The target was a bacterial phage tail assembly chaperone, with the sequence: MITINMPKARGIKRNQLRAERAPMLSALDVEYQQADERKSTTAKKDIAQRKQALRDVTKHPAIEAATTPDDLKSLSIDNLIIT

The starting binder was an antibody Fv, numbered sequentially along each chain: VH: QVQLVQSGAEVKKPGSSVKVSCKASGGTIRNFMVSWVRQAPGQGLEWMGWILPFSGIANYAQKFQGRVIITADESSNTAYMELNSLKSEDTAVYYCAKDFPIGSGGWSLYIYGALDIWGQGTMVTVSS VL: DIVLTQTPLSLPVSLGDQASISCRSSQSLLDSYGNNGVHWYLQKPGQSPKLLIYKASNRFSGVPDRFSGSGSGTDFTLKISRVEAEDLGVYFCSQFSSSATTTFGAGTKLELK

A model of the two together, with the target as the first chain:
């Protein structure tokens, strides 16, 4: 019988989320530059805060609460961040 | 406005089980993190666990591990708490409550276990 | 498990008084982001609890500004600058930790002298 190493599986999931967020963070960097060029303080604040939400996703409590690999498979940025 | 409405009071015998429902309106339960909290007569609040309905992931207080099952049904917009092997000490009002998702820039995460909307409570009496 | 100790357990006041309620944690509640996962609730007789303060110091929407929260790490305080009749009831602090679990303090009953 294969024993599942959940701490390792959680680490793998966090790395998957980091990979998923990387292009999103890059896209937000472009949007930030555009907001800066048009001198929109409100847009810059919103974009910076969205980048912070993406950084926080790897700390979502569902990752620690997951007890099976299938639990972890269900987690993505699209369902961990509420828009 | 989000509201949580719970099933009615129940009287149970020791050794039996109870399943309390918590129906959401004004929002989709898929977007909530739902906690269950109980309060014995004249006592304080005791957290039992939470569920993320979209995934079915649940977390339980150690005291209730093995006796409590928290589930959700997106099609009926309802969360459930089932407590098994009831004892007289389980006599309490059982509340469901949703987590307050605090976000940045219009994006929200579940944040820190702050429970902003509570159901009306369900009295469960366990007596022989 | 993290234990929250509230003091006092009973706080008799006159209307218009300032009230101060303490919540002390057995472990630091400061997370790696500088946030404290400490929340305050009021439960009036026969009602469900209502959220007042979240993350130690943030007033929930619709909560009067006479309520304020402060503290960090292990020591947290809820203050009411001028107690009104609608403020009477039992106040609970709660914590949510990195283990994704919640605990509550035992409660503080705010009541008229």
């Amino acid at each position: 019988m294969i024993t599942i190493n959940m701490p390792k599986a959680r680490g793998i999931k966090r790395n998957q989320l980091r990979a998923e967020r990387a292009p999103m963070l890059s896209a937000l960097d472009v949007e930030y530059q555009q907001a800066d060029e048009r001198k929109s303080t409100t847009a810059k604040k919103d974009i910076a805060q969205r980048k912070q939400a993406l950084r926080d996703v790897t700390k979502h409590p569902a990752i620690e609460a997951a007890t099976t690999p299938d639990d972890l498979k269900s987690l993505s940025i699209d369902n961990l961040i509420i828009t | 406005q989000v509201q949580l409405v719970q099933s009615g009071a129940e009287v149970k015998k020791p050794g039996s089980s109870v399943k309390v429902s918590c129906k959401a309106s004004g929002g989709t339960i898929r977007n909530f993190m739902v906690s269950w909290v109980r309060q014995a007569p004249g006592q304080g609040l005791e957290w039992m666990g939470w569920i993320l309905p979209f995934s079915g992931i649940a977390n339980y207080a150690q005291k209730f591990q093995g006796r409590v099952i928290i589930t959700a049904d997106e099609s009926s917009n309802t969360a459930y708490m089932e407590l098994n092997s009831l004892k007289s000490e389980d006599t309490a009002v059982y509340y469901c409550a949703k987590d307050f998702p605090i976000g940045s820039g219009g994006w929200s995460l579940y944040i820190y276990g702050a429970l902003d909307i509570w159901g009306q409570g369900t009295m469960v009496t366990v007596s022989s | 498990d993290i234990v929250l100790t509230q003091t006092p357990l009973s706080l008799p006041v006159s209307l218009g008084d300032q009230a101060s309620i303490s919540c002390r944690s057995s472990q630091s509640l400061l997370d790696s982001y500088g946030n404290n996962g400490v929340h305050w609730y009021l439960q009036k007789p026969g009602q469900s609890p209502k959220l007042l303060i979240y993350k130690a110091s943030n007033r929930f929407s619709g909560v009067p500004d006479r309520f304020s929260g402060s503290g960090s790490g292990t020591d947290f305080t809820l203050k009411i600058s001028r107690v009104e009749a609608e403020d009477l009831g039992v106040y609970f602090c709660s914590q949510f930790s990195s283990s994704a679990t919640t605990t509550f303090g035992a409660g503080t009953k705010l009541e008229l002298k």

The site was largely helical. Heavy-chain CDR-H2 lay over a patch formed by target Pro61, Ala62, Ala65, Ala66 and Leu75, while CDR-H3 reached from Arg50 to the target's C-terminal tail. The light chain touched target Lys59 and Pro61. All structures and changes in binding were computational predictions, with nothing measured at the bench.

## Step 1: positions 54, 57 and 108

Three heavy-chain swaps came together: phenylalanine 54 to glutamine, isoleucine 57 to phenylalanine and serine 108 to tyrosine. Phe54 had rested on target Leu75 and Asn79, Ile57 on Ala62, Ala65, Ala66, Asp71 and Leu75, and Ser108 had a backbone hydrogen bond with Ile82. The set was predicted to weaken binding and was dropped. The backbone bond survived, but positions 54 and 57 both lost target Leu75, a plausible hydrophobic cost.

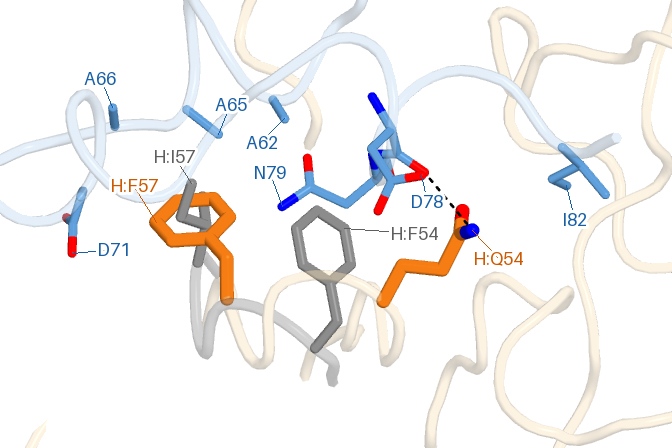
Heavy-chain isoleucine 57 to phenylalanine and phenylalanine 54 to glutamine near target Ala62, Ala65 and Asn79, with old side chains gray, new ones orange and target residues blue. In every panel, a dashed line is a polar contact in that particular model; the text follows the consensus of the predictions, so the two can differ.

## Step 2: positions 57, 58 and 108

This step changed heavy-chain isoleucine 57 to leucine, alanine 58 to leucine and serine 108 to asparagine. Ile57 had covered the alanine-rich patch, Ala58 had grazed target Ala65, and Ser108 had bonded to Ile82. These swaps were expected to hurt badly and were discarded. No reliable complex emerged, leaving the cause unresolved.

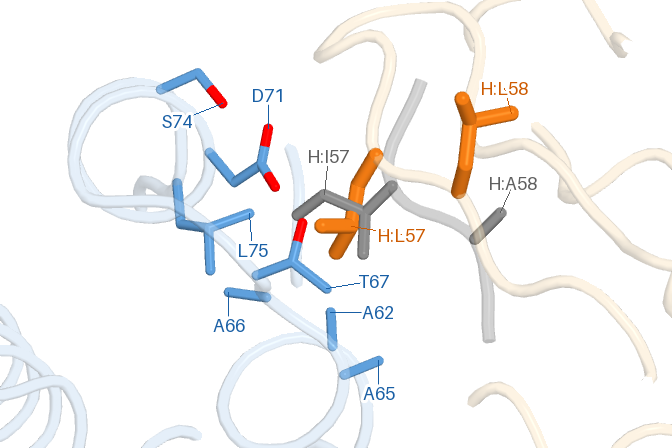
Heavy-chain isoleucine 57 to leucine and alanine 58 to leucine beside target Ala62, Ala65 and Leu75.

## Step 3: position 50

Heavy-chain tryptophan 50, which lay against target Pro61 and Ala65, went to leucine. Predicted binding weakened sharply, so tryptophan stayed. The variant could not be placed with confidence; leucine probably offered too little surface to replace a broad ring against proline.

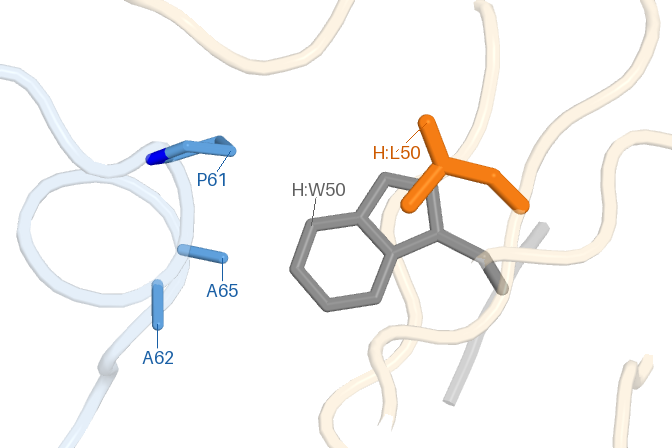
Heavy-chain tryptophan 50 to leucine, with target Pro61, Ala62 and Ala65.

## Step 4: positions 57, 59 and 105

The heavy-chain swaps were isoleucine 57 to phenylalanine, asparagine 59 to aspartate and glycine 105 to leucine. Ile57 and Asn59 had both touched target Ala65, and the Gly105 backbone had hydrogen-bonded to Arg50. Together they were expected to hurt greatly and were set aside. The binding mode became uncertain. Added charge near target Glu64 or lost glycine flexibility could have contributed, but neither was tested alone.

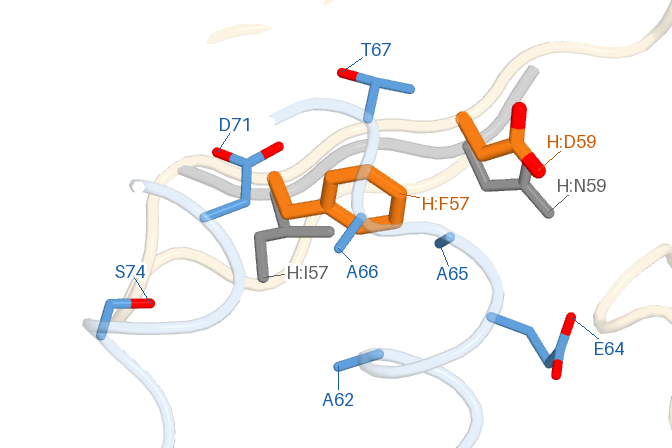
Heavy-chain isoleucine 57 to phenylalanine and asparagine 59 to aspartate, overlaid on the earlier pose near target Glu64, Ala65 and Asp71.

## Step 5: positions 32, 58 and 110

Next came heavy-chain phenylalanine 32 to tyrosine, alanine 58 to threonine and tyrosine 110 to tryptophan. Phe32 had no consistent contact, Ala58 skimmed target Ala65, and Tyr110 skimmed His60 and Pro61. The trio was predicted to strengthen binding and became the working design. Tyr32 now met target Ile82 and Trp110 settled against His60 and Pro61, while Thr58 remained peripheral. Fuller aromatic packing may explain the gain, though no single swap could be credited.

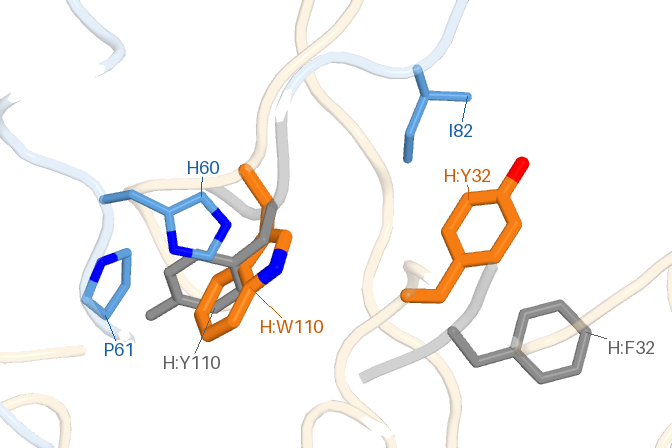
Heavy-chain tyrosine 110 to tryptophan and phenylalanine 32 to tyrosine, with target His60, Pro61 and Ile82.

## Step 6: positions 32, 52 and 58

Heavy-chain tyrosine 32 to phenylalanine and threonine 58 to alanine accompanied leucine 52 to glutamate. Tyr32 had touched target Ile82, Thr58 had brushed Ala65, and Leu52 had brushed His60, Ala62 and Leu80. A large predicted weakening ruled the set out, and no dependable pose was found. Since the two reversions restored starting residues, a charge in largely nonpolar surroundings was the likelier, though unproven, cause.

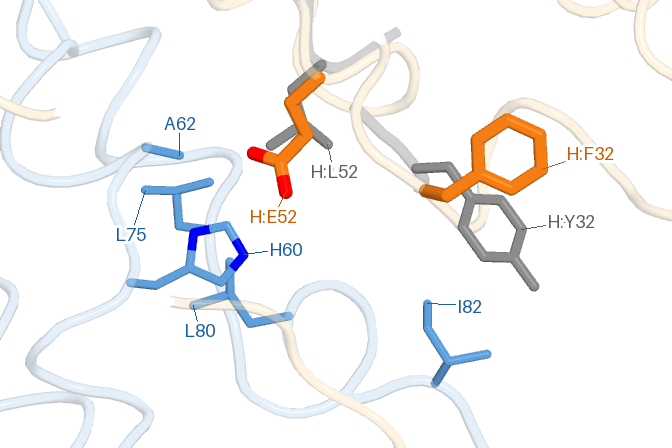
Heavy-chain leucine 52 to glutamate and tyrosine 32 to phenylalanine near target His60, Ala62, Leu80 and Ile82.

## Step 7: position 30

Heavy-chain arginine 30, in light contact with target Asn79, was changed to glutamine. The swap was expected to hurt and was not kept. Gln30 held no stable contact, and heavy-chain Ile57 lost target Ala66 and Leu75, although contacts formed elsewhere. Arginine's reach or charge may have helped seat the binder.

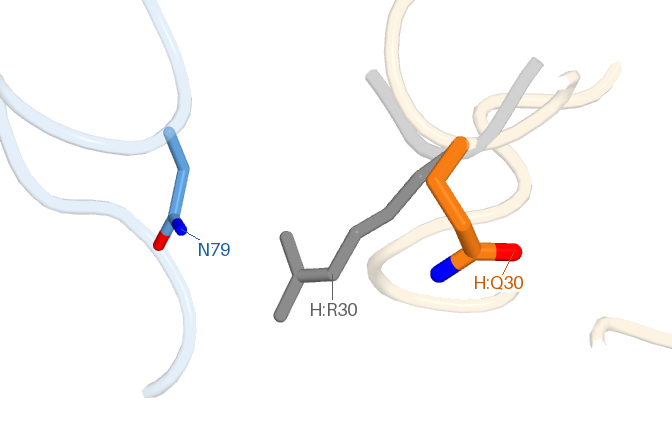
Heavy-chain arginine 30 to glutamine beside target Asn79.

## Step 8: positions 31, 104 and 106

This step combined heavy-chain asparagine 31 to glutamine, serine 104 to isoleucine and glycine 106 to serine. Asn31 had grazed target Asn79 and Ile82, Ser104 had hydrogen-bonded to Gln49, and Gly106 had grazed Ile82 and Thr83. Binding was predicted to weaken, and the working design stood. Ser106 gained hydrogen bonds to target Asp46, but Ile104 merely leaned on Gln49, and the Gly105 backbone switched from Arg50 to Gln49. The new bonds apparently did not repay the rearrangement.

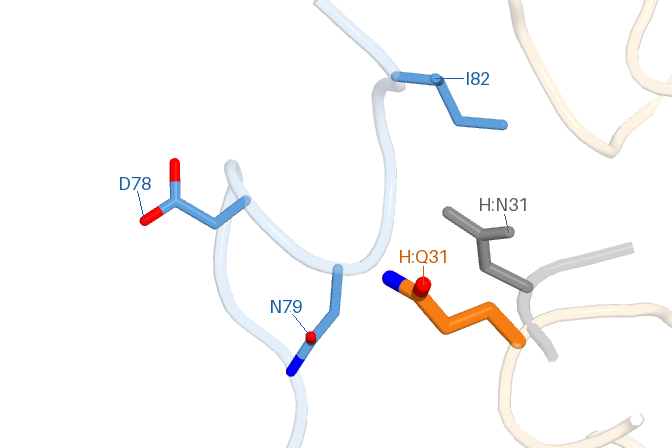
Heavy-chain asparagine 31 to glutamine, with target Asp78, Asn79 and Ile82.

## Step 9: position 57

Heavy-chain isoleucine 57, nestled between the target's alanines, Asp71 and Leu75, went to tryptophan. This was expected to hurt severely and was rejected. No convincing complex formed. Since variants carrying phenylalanine or leucine here had also fared poorly, the patch probably suited isoleucine's particular compact, branched shape.

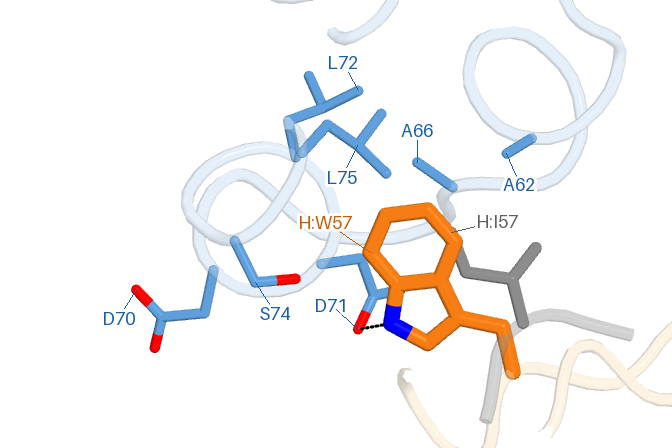
Heavy-chain isoleucine 57 to tryptophan among target Ala62, Ala66, Asp71 and Leu75.

## Step 10: position 30

Heavy-chain arginine 30, at the edge of target Asn79, was swapped to methionine. Predicted binding fell steeply, with no trustworthy pose, and arginine remained. Both replacements tried here removed a positive charge, which may have mattered, but so faint a contact did not explain the size of the loss.

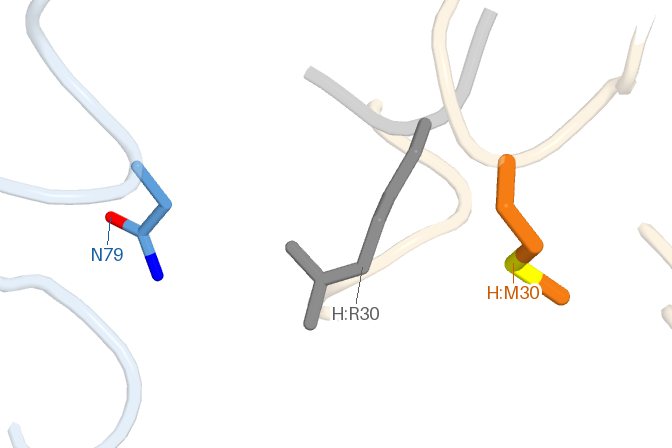
Heavy-chain arginine 30 to methionine next to target Asn79.

## Step 11: position 55

Heavy-chain serine 55, which skirted target Asp71, Ser74 and Leu75, became leucine. The swap was predicted to weaken binding and was abandoned. Leu55 reached target Leu75 and Asn79, but heavy-chain Phe54 lost Ser74 and Leu75, and Tyr32 lost Ile82. The larger side chain seemed to displace its neighbor, a cost that a new salt bridge from light-chain Asp31 to target Lys59 did not offset.

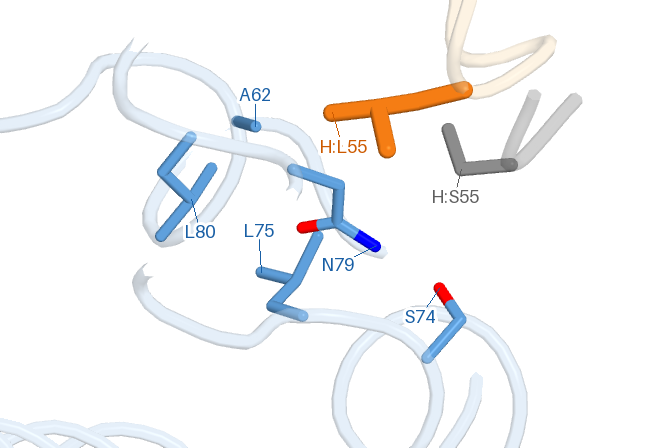
Heavy-chain serine 55 to leucine near target Ser74, Leu75 and Asn79.

## Step 12: position 101

Heavy-chain proline 101, which sat against target Ile82, was changed to alanine. This was expected to help greatly, and the variant became the working design. Ala101 made no lasting contact, but heavy-chain Asn31 gained a hydrogen bond to target Thr83, Met33 reached His60 and Trp50 reached Ala62. Tyr32 let go of target Ile82, and the bonds from Ser104 to Gln49 and Gly105 to Arg50 disappeared. Removing proline's backbone constraint probably allowed CDR-H3 and its neighbors to resettle.

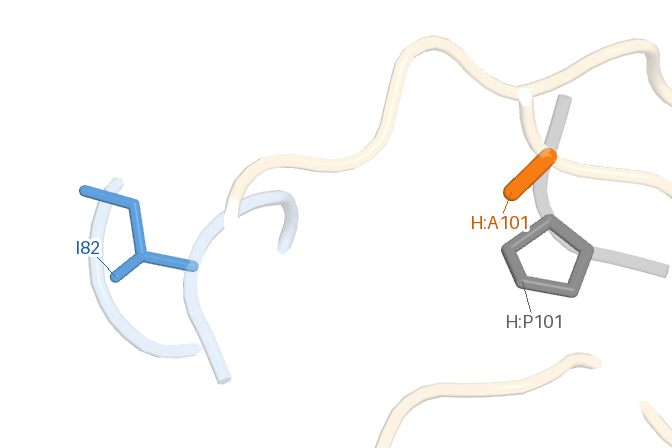
Heavy-chain proline 101 to alanine beside target Ile82.

## Step 13: position 110

Heavy-chain tryptophan 110, by now hydrogen-bonded to the backbone of target Leu80, went to arginine. Binding was predicted to weaken greatly, so the swap was dropped. Arg110 only brushed target Ile82, and heavy-chain Asn31 lost its bonds to Asn79 and Thr83. A flexible, charged side chain evidently could not replace a rigid ring with a well-placed donor.

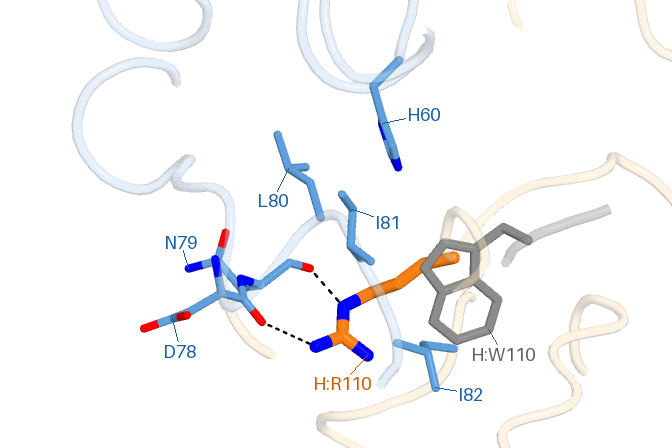
Heavy-chain tryptophan 110 to arginine, with the earlier binder overlaid on the new pose near target His60, Leu80 and Ile82.

## Step 14: position 50

Heavy-chain tryptophan 50, now covering target Pro61, Ala62 and Ala65, was swapped to tyrosine. The change was expected to hurt badly and was not retained. As with leucine, the pose was unreliable, suggesting that the patch needed the full breadth of the indole.

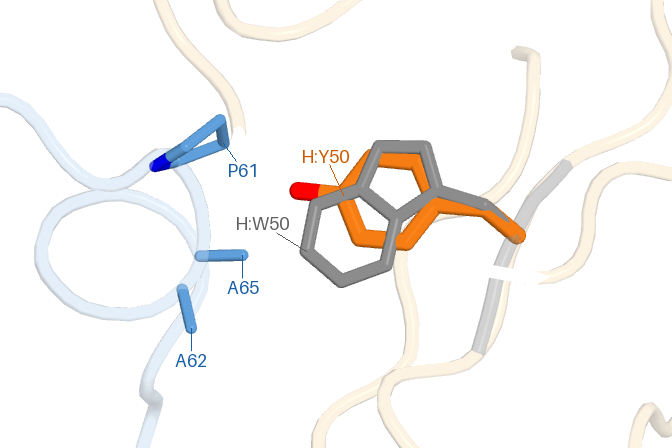
Heavy-chain tryptophan 50 to tyrosine, overlaid on the earlier pose with target Pro61, Ala62 and Ala65.

## Step 15: position 102

Heavy-chain isoleucine 102, which leaned on target Gln49, became serine. Weaker binding was predicted, and isoleucine stayed. Ser102 made no regular contact, and heavy-chain Asn31 lost its bond to target Thr83. Serine was probably too short to brace the loop against the helix.

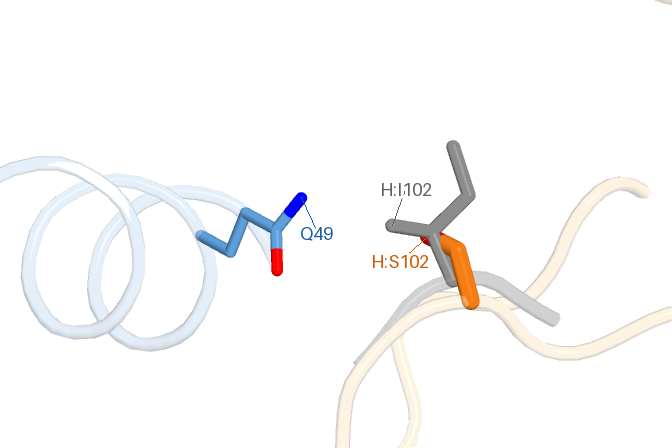
Heavy-chain isoleucine 102 to serine beside target Gln49.

## Step 16: position 104

Heavy-chain serine 104, then hydrogen-bonded to target Asp46, was changed to valine. The swap was expected to hurt greatly and was discarded. Val104 touched target Asp46 and Gln49 without bonding, and the contacts gained in step 12 were lost. As with isoleucine earlier, a nonpolar side chain seemed ill suited to this polar surface.

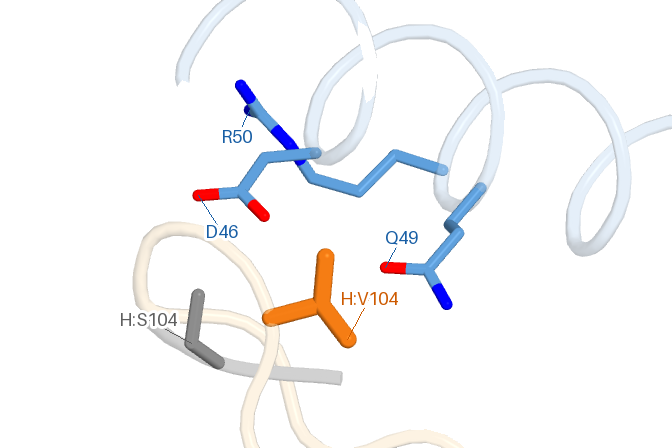
Heavy-chain serine 104 to valine near target Asp46, Gln49 and Arg50.

## Step 17: positions 31, 110 and 33

Heavy-chain asparagine 31 to leucine and tryptophan 110 to leucine were joined by light-chain tyrosine 33 to asparagine. Asn31 had hydrogen-bonded to target Asn79, Ile82 and Thr83, Trp110 had bonded to Leu80, and Tyr33 had lain along Lys59. The combination was predicted to weaken binding sharply and was rejected. Asn33 bonded to target Asp56 and Lys59, but Leu31 only rested on Thr83 and Leu110 grazed His60. Losing hydrogen bonds to the tail was a likely cost, though the swaps were not separated.

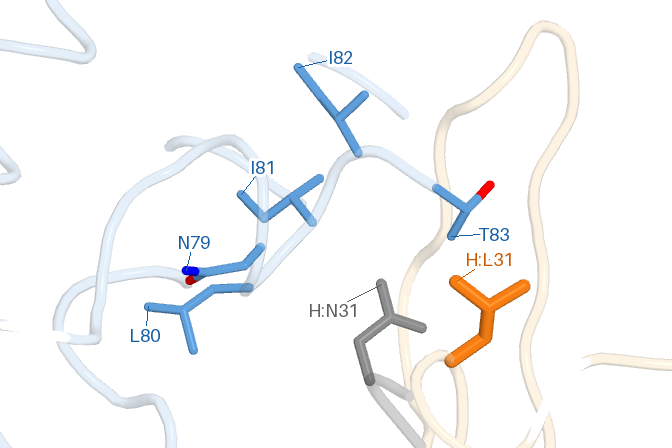
Heavy-chain asparagine 31 to leucine along target Asn79, Ile82 and Thr83.

## What the predictions favored

The best design came from step 12 and carried heavy-chain Tyr32, Thr58, Ala101 and Trp110. It had a confidently modelled interface and was predicted to bind far more strongly than the start.

Its sequence was: VH: QVQLVQSGAEVKKPGSSVKVSCKASGGTIRNYMVSWVRQAPGQGLEWMGWILPFSGITNYAQKFQGRVIITADESSNTAYMELNSLKSEDTAVYYCAKDFAIGSGGWSLWIYGALDIWGQGTMVTVSS VL: DIVLTQTPLSLPVSLGDQASISCRSSQSLLDSYGNNGVHWYLQKPGQSPKLLIYKASNRFSGVPDRFSGSGSGTDFTLKISRVEAEDLGVYFCSQFSSSATTTFGAGTKLELK

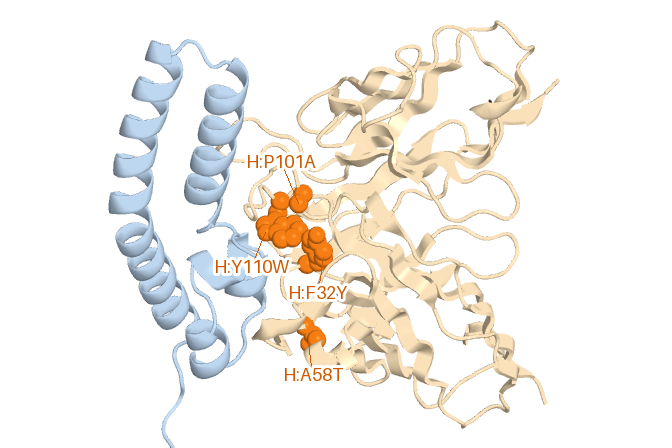
The whole final complex, with the target pale blue, the binder pale orange and side chains differing from the start as orange spheres.

The predictions favored close nonpolar packing on the target surface from Pro61 to Leu75, with a broad tryptophan at heavy-chain 50, a compact isoleucine at 57 and, less certainly, phenylalanine at 54 beside a small residue at 55. Target His60 and Pro61 were also covered by heavy-chain Met33 and Tyr112, with light-chain Phe96 on Pro61 and Tyr33 on Lys59.

At the target's tail, they favored hydrogen bonding through heavy-chain Arg30, Asn31 and Trp110 and the backbones of Gly106 and Ser108. Within CDR-H3, Trp107 supplied hydrophobic bulk against target Met24, Leu54 and Ile81, Ile102 braced against Gln49, Ser104 offered a hydroxyl to Asp46, and alanine was preferred to proline at 101.

The swaps to avoid were those that shrank Trp50 or Ile102, crowded positions 55 and 57, removed Arg30, replaced Trp110 or made position 104 nonpolar. Acidic residues in CDR-H2 also looked unfavorable, although they were tried only alongside other swaps.